Designing a minibinder against a Clonostachys MobA-like protein

The target, a MobA-like NTP transferase domain-containing protein from Clonostachys (possibly just one domain): MSSSPEPPFLPLILAGGRATRMGCPKHLLSTPNGKHLYENQIEVIREAFPGITEIYISLAQDSQLDDLLQMACSENGCLLEGNPRVRLKVIFDEERNLSNESAGPASGILAAANLRPNTTWLVVACDFPFLTADALRQLVSHYEQPVTCFRNLKGYCEPLLGLWSPQALGYLADNHKKGVLSPSRVVDKLGGPMLLPTRDPQWTLFNVNSRADWTATMKAFSFGQDNSSI

The starting minibinder: MRRRIEERLEEIRDHMEEFDEDFNEDFAELMREFRKFMRAVRSGGSSEEIRELRRRVMNQLRFMDMQTVRFDDRMKEVLEDIMEELRR

Modelled complex:
Amino acid sequence: MSSSPEPPFLPLILAGGRATRMGCPKHLLSTPNGKHLYENQIEVIREAFPGITEIYISLAQDSQLDDLLQMACSENGCLLEGNPRVRLKVIFDEERNLSNESAGPASGILAAANLRPNTTWLVVACDFPFLTADALRQLVSHYEQPVTCFRNLKGYCEPLLGLWSPQALGYLADNHKKGVLSPSRVVDKLGGPMLLPTRDPQWTLFNVNSRADWTATMKAFSFGQDNSSI
Amino acid sequence: MRRRIEERLEEIRDHMEEFDEDFNEDFAELMREFRKFMRAVRSGGSSEEIRELRRRVMNQLRFMDMQTVRFDDRMKEVLEDIMEELRR
């Protein structure tokens, strides 16, 4: 392989979560180009980092799978088409059967940390449909331990778009044992850079949590026709 | 039934308040970007600078437009739910 050097992090797409209000798992929402929402994040990561050879995706054990994700569940993952080729690997969260608590995003991050300890993880939630390669490059170029993530215009962190050091993941694991599930608590406690996206921060950080959010997203996809001349 | 309708009516008020706050903040951001754009035009900024600032203003307007679609869909859902409950 005469590709670019391996970057010092591994990308993790978070696709887990419950989409009860939407009636459909978020990761399988279809964009107008025929790709599922998680596939958009794969393409953004590949564009941002040509040296990437592996992308991980976290799913709950009961997640619905499309054909690509089924192939990616094998021990060797699925080798994606393109140049360079990238291996997509599925990681399943630990299931929680008690009290109907969902695993939550911390469980997906911790599954990755357990698989590859001492690794810095680039965490990318799938429900940011307007995330760009430039935004991911901004995170990486400004990375400082313990966590480097985005913040919105109101100053609230977005820890599910960020780089997580092994130290921060250790703290997340300790919190998780104590029932403190939110990754933002780690950012609040340990600190680290919180970046405002340099271009279009409200677009970059728009996320889909409801059917109304998705309706708005589909309208926004129609805007892509006219940024020219006038 | 009555309690469920009252909860949905409270939801309408909550959605209206949230939208008002968010949209006012979005408008403030629009005005900040617009002032940068107009300053560049008035001072004779480069074509590239003016084009980028225009793009930023246009994208802020599109973001606000998108947010109105979200609010409209959310409100329609709640109104339809109330009407369905009243038909029972």

The site combines a helical surface of the target, including Gln202, Trp203 and residues from Arg211 to Phe223, with loops carrying Phe130, Lys154, Arg199, Asp200 and Phe206. The binder lays its second helix across this surface, while its first helix reaches Lys154 and Gln202. Below, residues numbered up to 88 are the binder's, and higher numbers are the target's.

All structures and binding effects here are computed, not measured in a laboratory. Each variant is built on and compared with the parent sequence, meaning the best design so far.

1. Q: Does Q67R/R70N bring about stronger binding than that of the parent sequence? A: No, predicted binding weakens. On the second helix, Gln67 only grazes Phe206, but Arg70 rests on Ala212 and forms a salt bridge with Asp213. The variant cannot be placed reliably on the target, so its contacts are unknown. Losing the positive charge opposite Asp213 is a plausible cause.

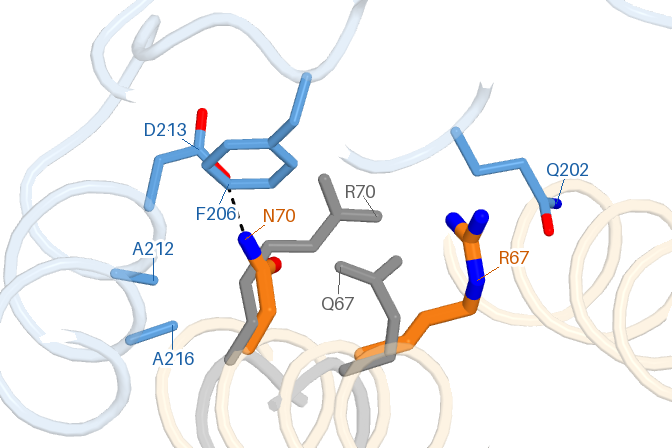
Q67R/R70N near target Phe206, Ala212 and Asp213, with old side chains gray, new ones orange and target residues blue. Dashes in these pictures mark polar contacts in a single prediction; only those that persist from model to model count as bonds in the text.

2. Q: What happens to binding with R56M/R62E? A: It is predicted to go down. Met56 removes a like-charge pairing with Arg199 but finds no lasting contact, and Glu62 lies against Phe223 as Arg62 does. Further along the second helix, Met66 loses Phe130 and Ala220. Easing a repulsion is apparently not enough here.

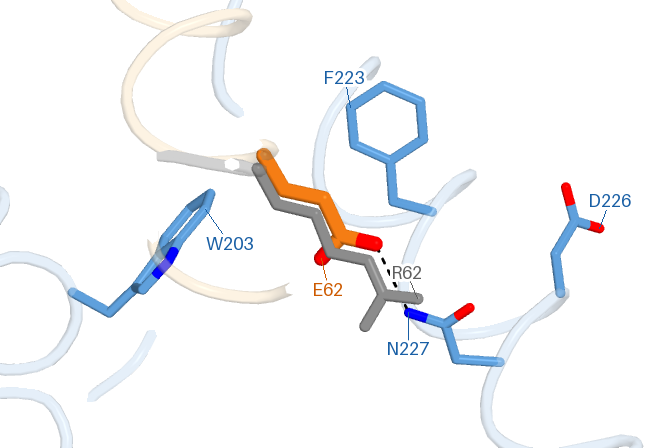
R62E beside target Trp203, Phe223, Asp226 and Asn227.

3. Q: Which binds more tightly, the N59S/D73Y variant or the parent sequence? A: The variant, by prediction. Ser59 keeps the hydrogen bond to Asp200 and the backbone hydrogen bond with Trp203, and adds another to Trp203. Tyr73, like the aspartate before it, covers Ala212 and Thr215, but with a ring instead of a negative charge. Either replacement could outweigh the contacts lost elsewhere, which include the Asp22–Lys154 salt bridge. Both are carried forward.

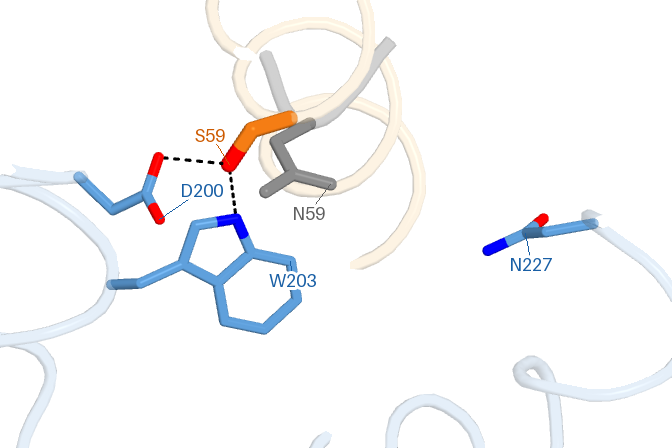
N59S beside target Asp200, Trp203 and Asn227.

4. Q: Would I regret ordering E25R/R70K, binding-wise? A: No, modelled binding improves. Lys70 preserves the packing on Ala212 and Asp213 and the salt bridge to the latter. On the first helix, Arg25 gives up the Glu25 salt bridge to Lys154 and just brushes Leu153 and Lys154. Val69 regains Thr215, but several other contacts disappear, so the gain has no clear structural explanation. Both replacements join the parent sequence.

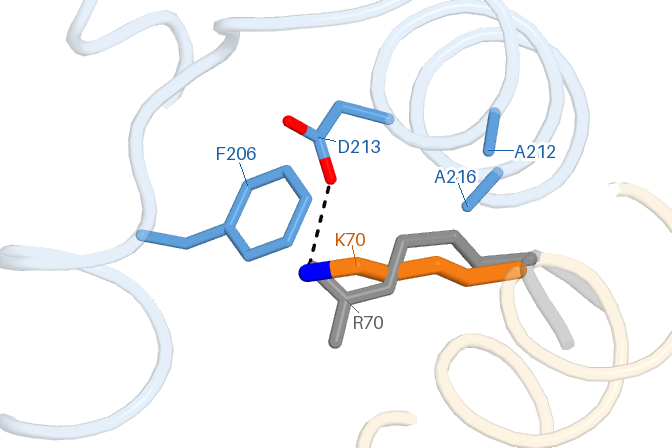
R70K beside target Phe206, Ala212, Asp213 and Ala216.

5. Q: Is binding gained or reduced with E18S/D22E? A: Neither; the prediction is about the same. Position 18 makes no lasting contact either way, and Glu22 loses the faint touch that Asp22 has with Lys154. This edge of the first helix seems to tolerate these replacements, and the parent sequence stays.

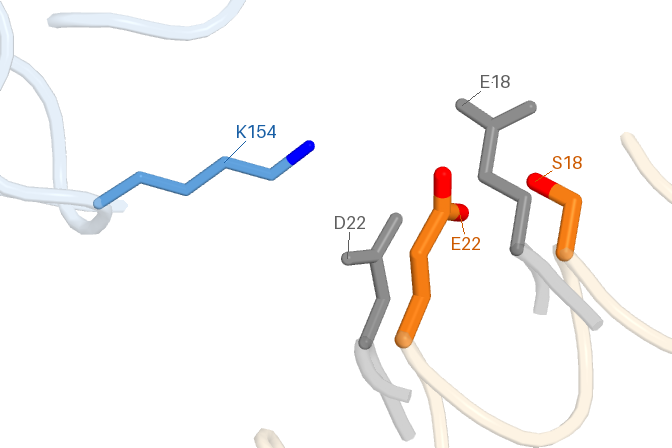
E18S/D22E near target Lys154.

6. Q: Does E52G/K70M give stronger binding than the parent sequence? A: No, predicted binding weakens sharply. Gly52 loses the Glu52 salt bridge to Arg199, and Arg55 lets go of Arg199 and Asp200. Met70 leaves Ala212 and Asp213 for Phe206. Although Arg74 picks up Asp213, charge pairs are broken at both ends of the interface, and glycine may also loosen the helix.

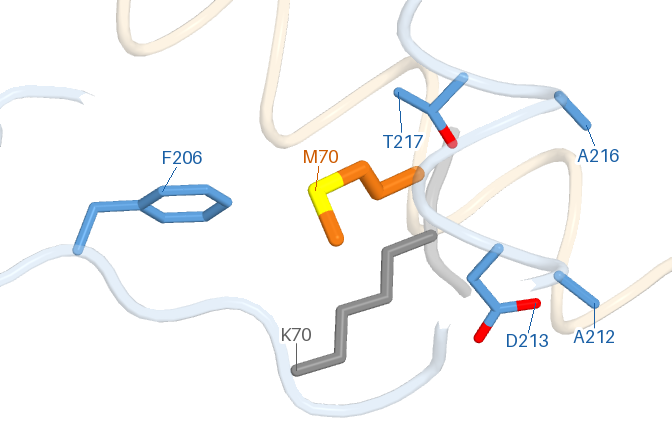
K70M among target Phe206, Ala212, Asp213 and Ala216.

7. Q: What happens to binding in the D22N/R55E variant? A: It is expected to fall a long way. Arg55 lies along Arg199, despite their like charges, and pairs with Asp200. Glu55 holds neither, perhaps because Asp200 repels it. Phe63 also loses Phe206. Asn22 gives up only a marginal contact with Lys154, making position 55 the likelier cause.

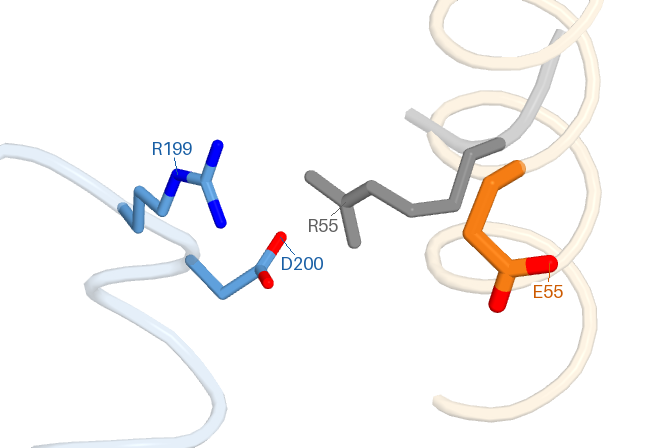
R55E beside target Arg199 and Asp200.

8. Q: Compare E52I/Q60M with the parent sequence: which binds more tightly? A: The parent sequence, according to the prediction. Ile52 cannot pair with Arg199, and Met60 merely skims Gln202, to which Gln60 hydrogen-bonds. Asp26 regains its own bond to Gln202, but hydrophobic side chains seem poorly matched to these polar partners.

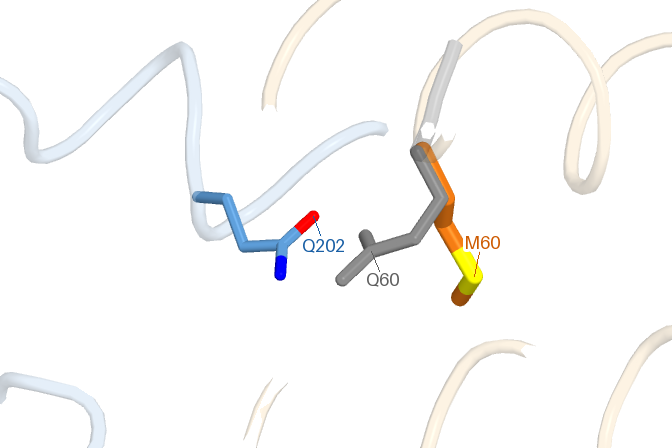
Q60M beside target Gln202.

9. Q: Is R62Q/Y73R an order I'd regret? A: Probably; computed binding gets much worse. Gln62 stays on Phe223 and adds a hydrogen bond to Asn227. Arg73 keeps Ala212 and hydrogen-bonds to Thr215, but puts a positive charge beside Arg211, against which Tyr73 packs. That repulsion and the lost ring may outweigh the new bonds, though position 62 could share the blame.

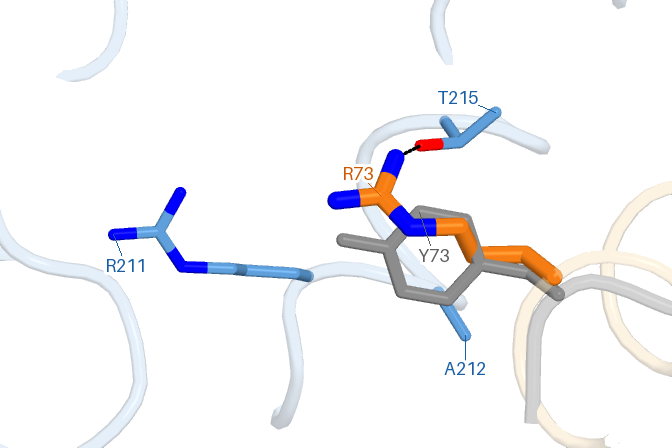
Y73R beside target Arg211, Ala212 and Thr215.

10. Q: Is binding gained or reduced with D22G/S59L? A: Greatly reduced, by prediction. Leu59 presses on Asp200 and Trp203 and retains the backbone hydrogen bond, but loses those made by the serine hydroxyl. A bulky nonpolar group probably suits this polar spot badly. Gly22 drops a slight contact with Lys154 and may destabilize the first helix.

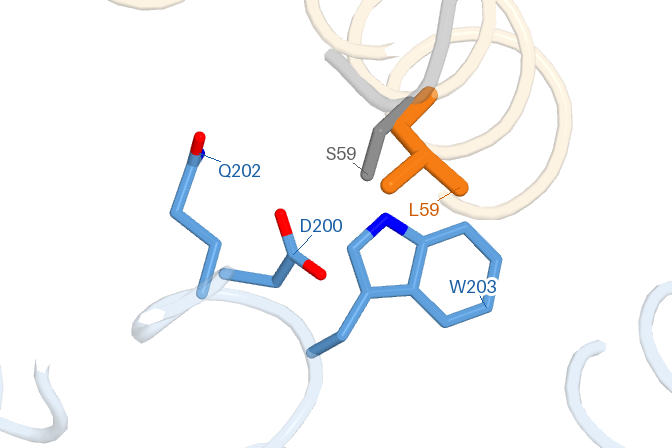
S59L beside target Asp200, Gln202 and Trp203.

11. Q: Does Q60Y/D65E bring about stronger binding than that of the parent sequence? A: Yes, stronger binding is predicted. Tyr60 keeps the hydrogen bond to Gln202 and also packs against it, while Ser59 gains a bond to the same residue. Glu65, one carbon longer than aspartate, keeps the salt bridge to Lys219 and reaches Phe223. Each replacement adds packing without sacrificing a polar contact, which may explain the gain. Both are carried forward.

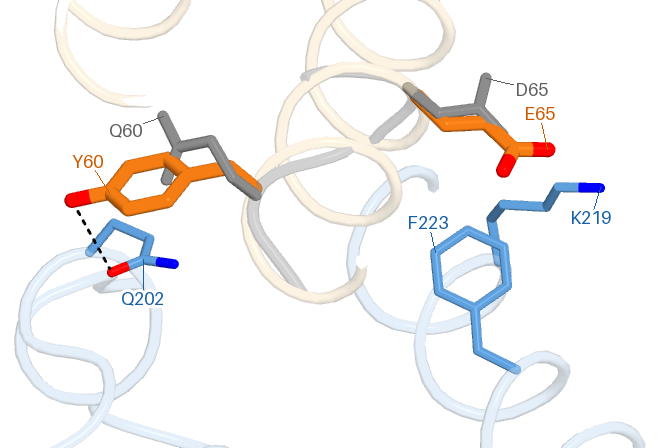
Q60Y/D65E beside target Gln202, Lys219 and Phe223.

12. Q: What happens to binding with Y60F/R62Y? A: It goes down in the model. Phe60 packs on Leu153 and Gln202 but has no hydroxyl for the hydrogen bond. Tyr62 keeps Phe223, adds Trp203 and Ala220, and bonds to the Lys219 backbone, while Glu65 loses its salt bridge to Lys219. The extra packing apparently fails to repay the lost polar contacts.

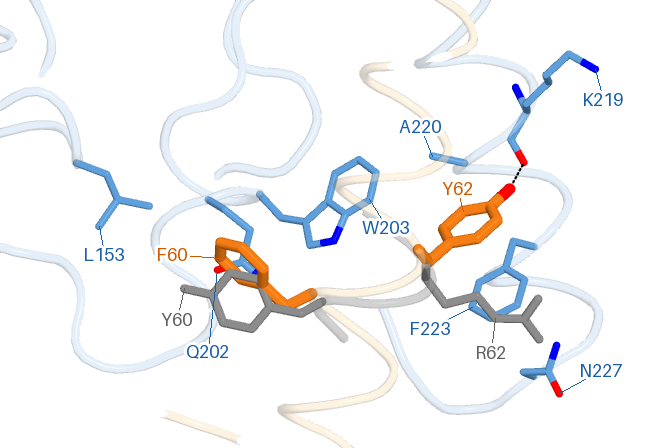
Y60F/R62Y among target Leu153, Gln202, Trp203, Lys219, Ala220 and Phe223.

13. Q: Which binds more tightly, Q67W/K70E or the parent sequence? A: The parent sequence, by a wide predicted margin. The variant has no dependable modelled position on the target. Glu70 would face Asp213 with a like charge where Lys70 makes a salt bridge, and bulky Trp67 might crowd Phe206, which Gln67 hardly reaches.

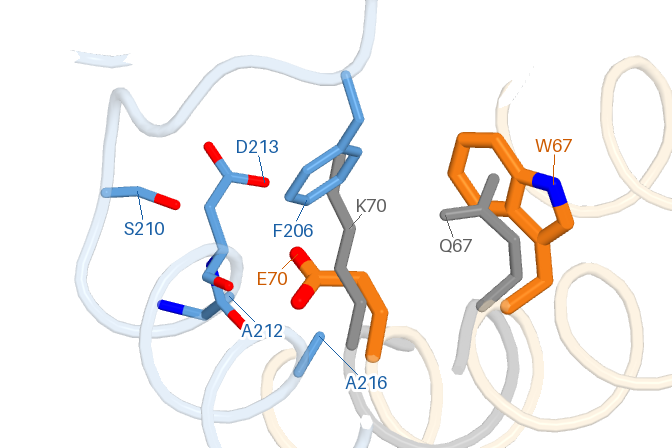
Q67W/K70E laid onto the earlier design's pose, near target Phe206, Ala212 and Asp213.

14. Q: Would I regret ordering R62K/K70R? A: Not really; predicted binding is essentially unchanged. Lys62 still lies on Phe223, Arg70 retains Ala212 and the Asp213 salt bridge, and Arg74 also pairs with Asp213. Both positions seem to accept either long, positive side chain. The parent sequence is retained.

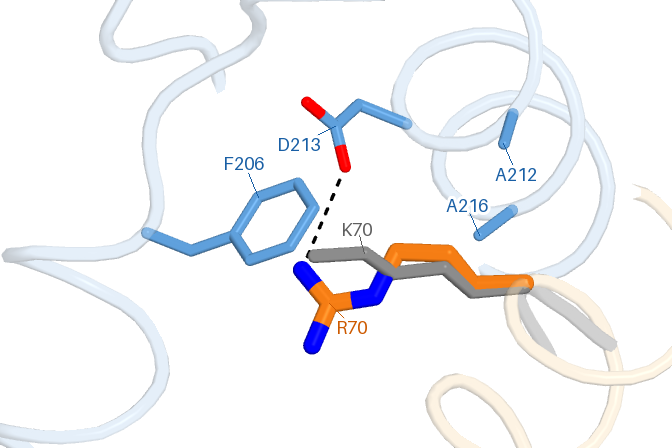
K70R beside target Phe206, Ala212, Asp213 and Ala216.

15. Q: Is binding gained or reduced with R55H/M66F? A: Reduced, in the model. His55 trades the Asp200 salt bridge for hydrogen bonds and packing with Arg199 and Asp200, and touches Ile230. Phe66 keeps the methionine's contacts with Trp203, Phe206, Ala216 and Ala220, adding Phe130. Meanwhile Asp22 and Arg25 lose Lys154, which they contact in the current parent sequence. The lost salt bridges may matter more than the added contacts.

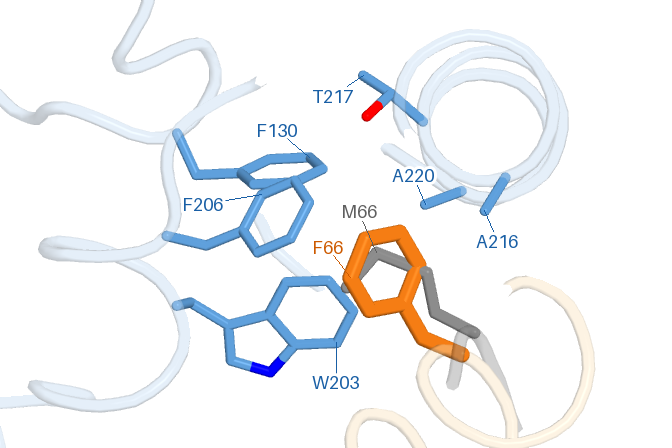
M66F among target Phe130, Trp203, Phe206, Ala216 and Ala220.

16. Q: Does R55K/Y60G give stronger binding than the parent sequence? A: No, computed binding weakens. Lys55 is still positive, yet holds neither Arg199 nor Asp200, suggesting that arginine's reach and flat guanidinium group matter. Gly60 loses the tyrosine's hydrogen bond and nearly all contact with Gln202. The first helix again parts from Lys154.

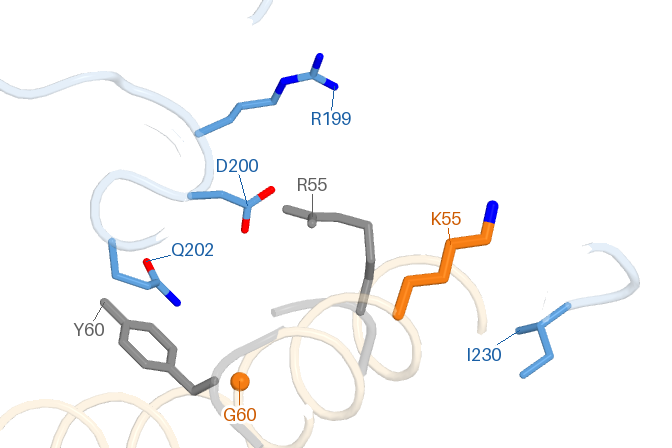
R55K/Y60G near target Arg199, Asp200, Gln202 and Ile230.

17. Q: What happens to binding in the R62V/M66Q variant? A: It is predicted to drop steeply. Gln66 keeps Trp203 and Ala216 and touches Lys219, but loses Phe206 and Ala220; a polar amide probably fits this hydrophobic patch poorly. Val62 keeps Phe223 and adds Trp203, while the Glu65–Lys219 salt bridge breaks. Either replacement could contribute.

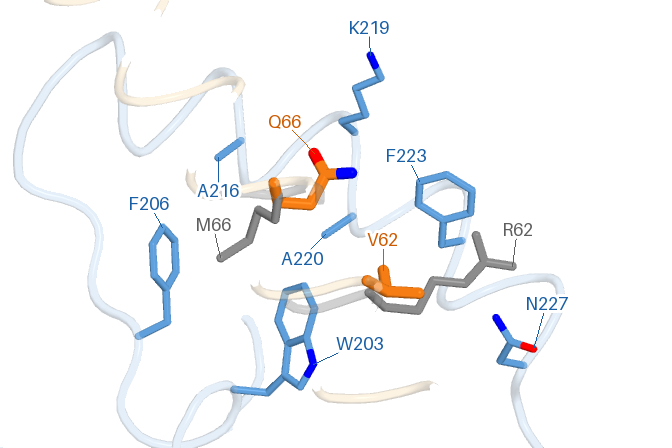
R62V/M66Q among target Trp203, Phe206, Ala216, Lys219, Ala220 and Phe223.

18. Q: Compare D22M/R74H with the parent sequence: which binds more tightly? A: The prediction favors the parent sequence. Met22 loses the salt bridge to Lys154, and Arg25 loses that residue too. His74 rests on Ala212 as Arg74 does, but carries little positive charge near Asp213. Weaker electrostatic attraction at either place could be responsible.

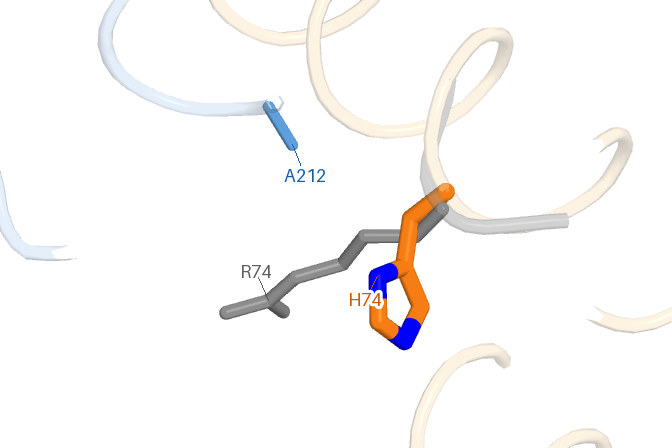
R74H beside target Ala212.

The best design is variant 11, which carries E25R/N59S/Q60Y/D65E/R70K/D73Y: MRRRIEERLEEIRDHMEEFDEDFNRDFAELMREFRKFMRAVRSGGSSEEIRELRRRVMSYLRFMEMQTVKFDYRMKEVLEDIMEELRR

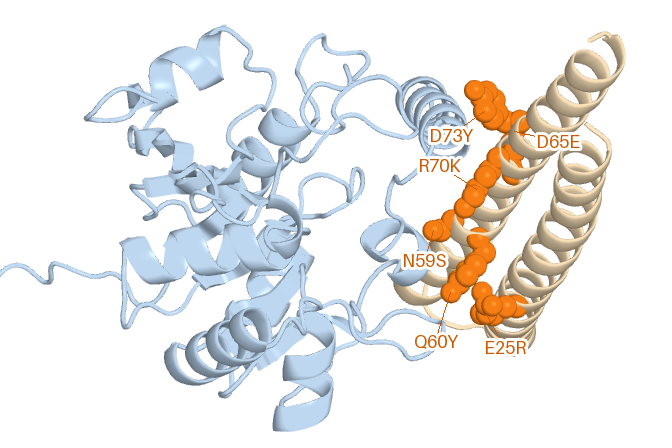
The final complex, with the target pale blue, the binder pale orange and side chains that differ from the start as orange spheres.

This design has a confidently modelled interface and is predicted to bind far better than the start. Because replacements come in pairs, the preferences at single positions remain inferences.

The predictions favor a second helix with a hydrophobic center: Phe63 and Met66 against Trp203 and Phe206, and Val69 over Ala216. On one side, they favor Arg55 for Asp200, a small hydrogen-bonding serine at 59, and a tyrosine at 60 that both bonds to and packs on Gln202. On the other, they favor arginine or lysine at 62 on Phe223, Glu65 for Lys219, lysine or arginine at 70 for Asp213, and Tyr73 over Arg211, Ala212 and Thr215. Glu52, Arg74 and the intermittent Asp22–Lys154 pairing appear worth keeping.

The predictions argue against a neutral or acidic residue at 70, replacing Arg55, leucine at 59, losing the hydrogen bond at 60, a polar amide at 66 and a positive charge at 73. Added packing looks most useful when the surrounding hydrogen bonds and salt bridges survive.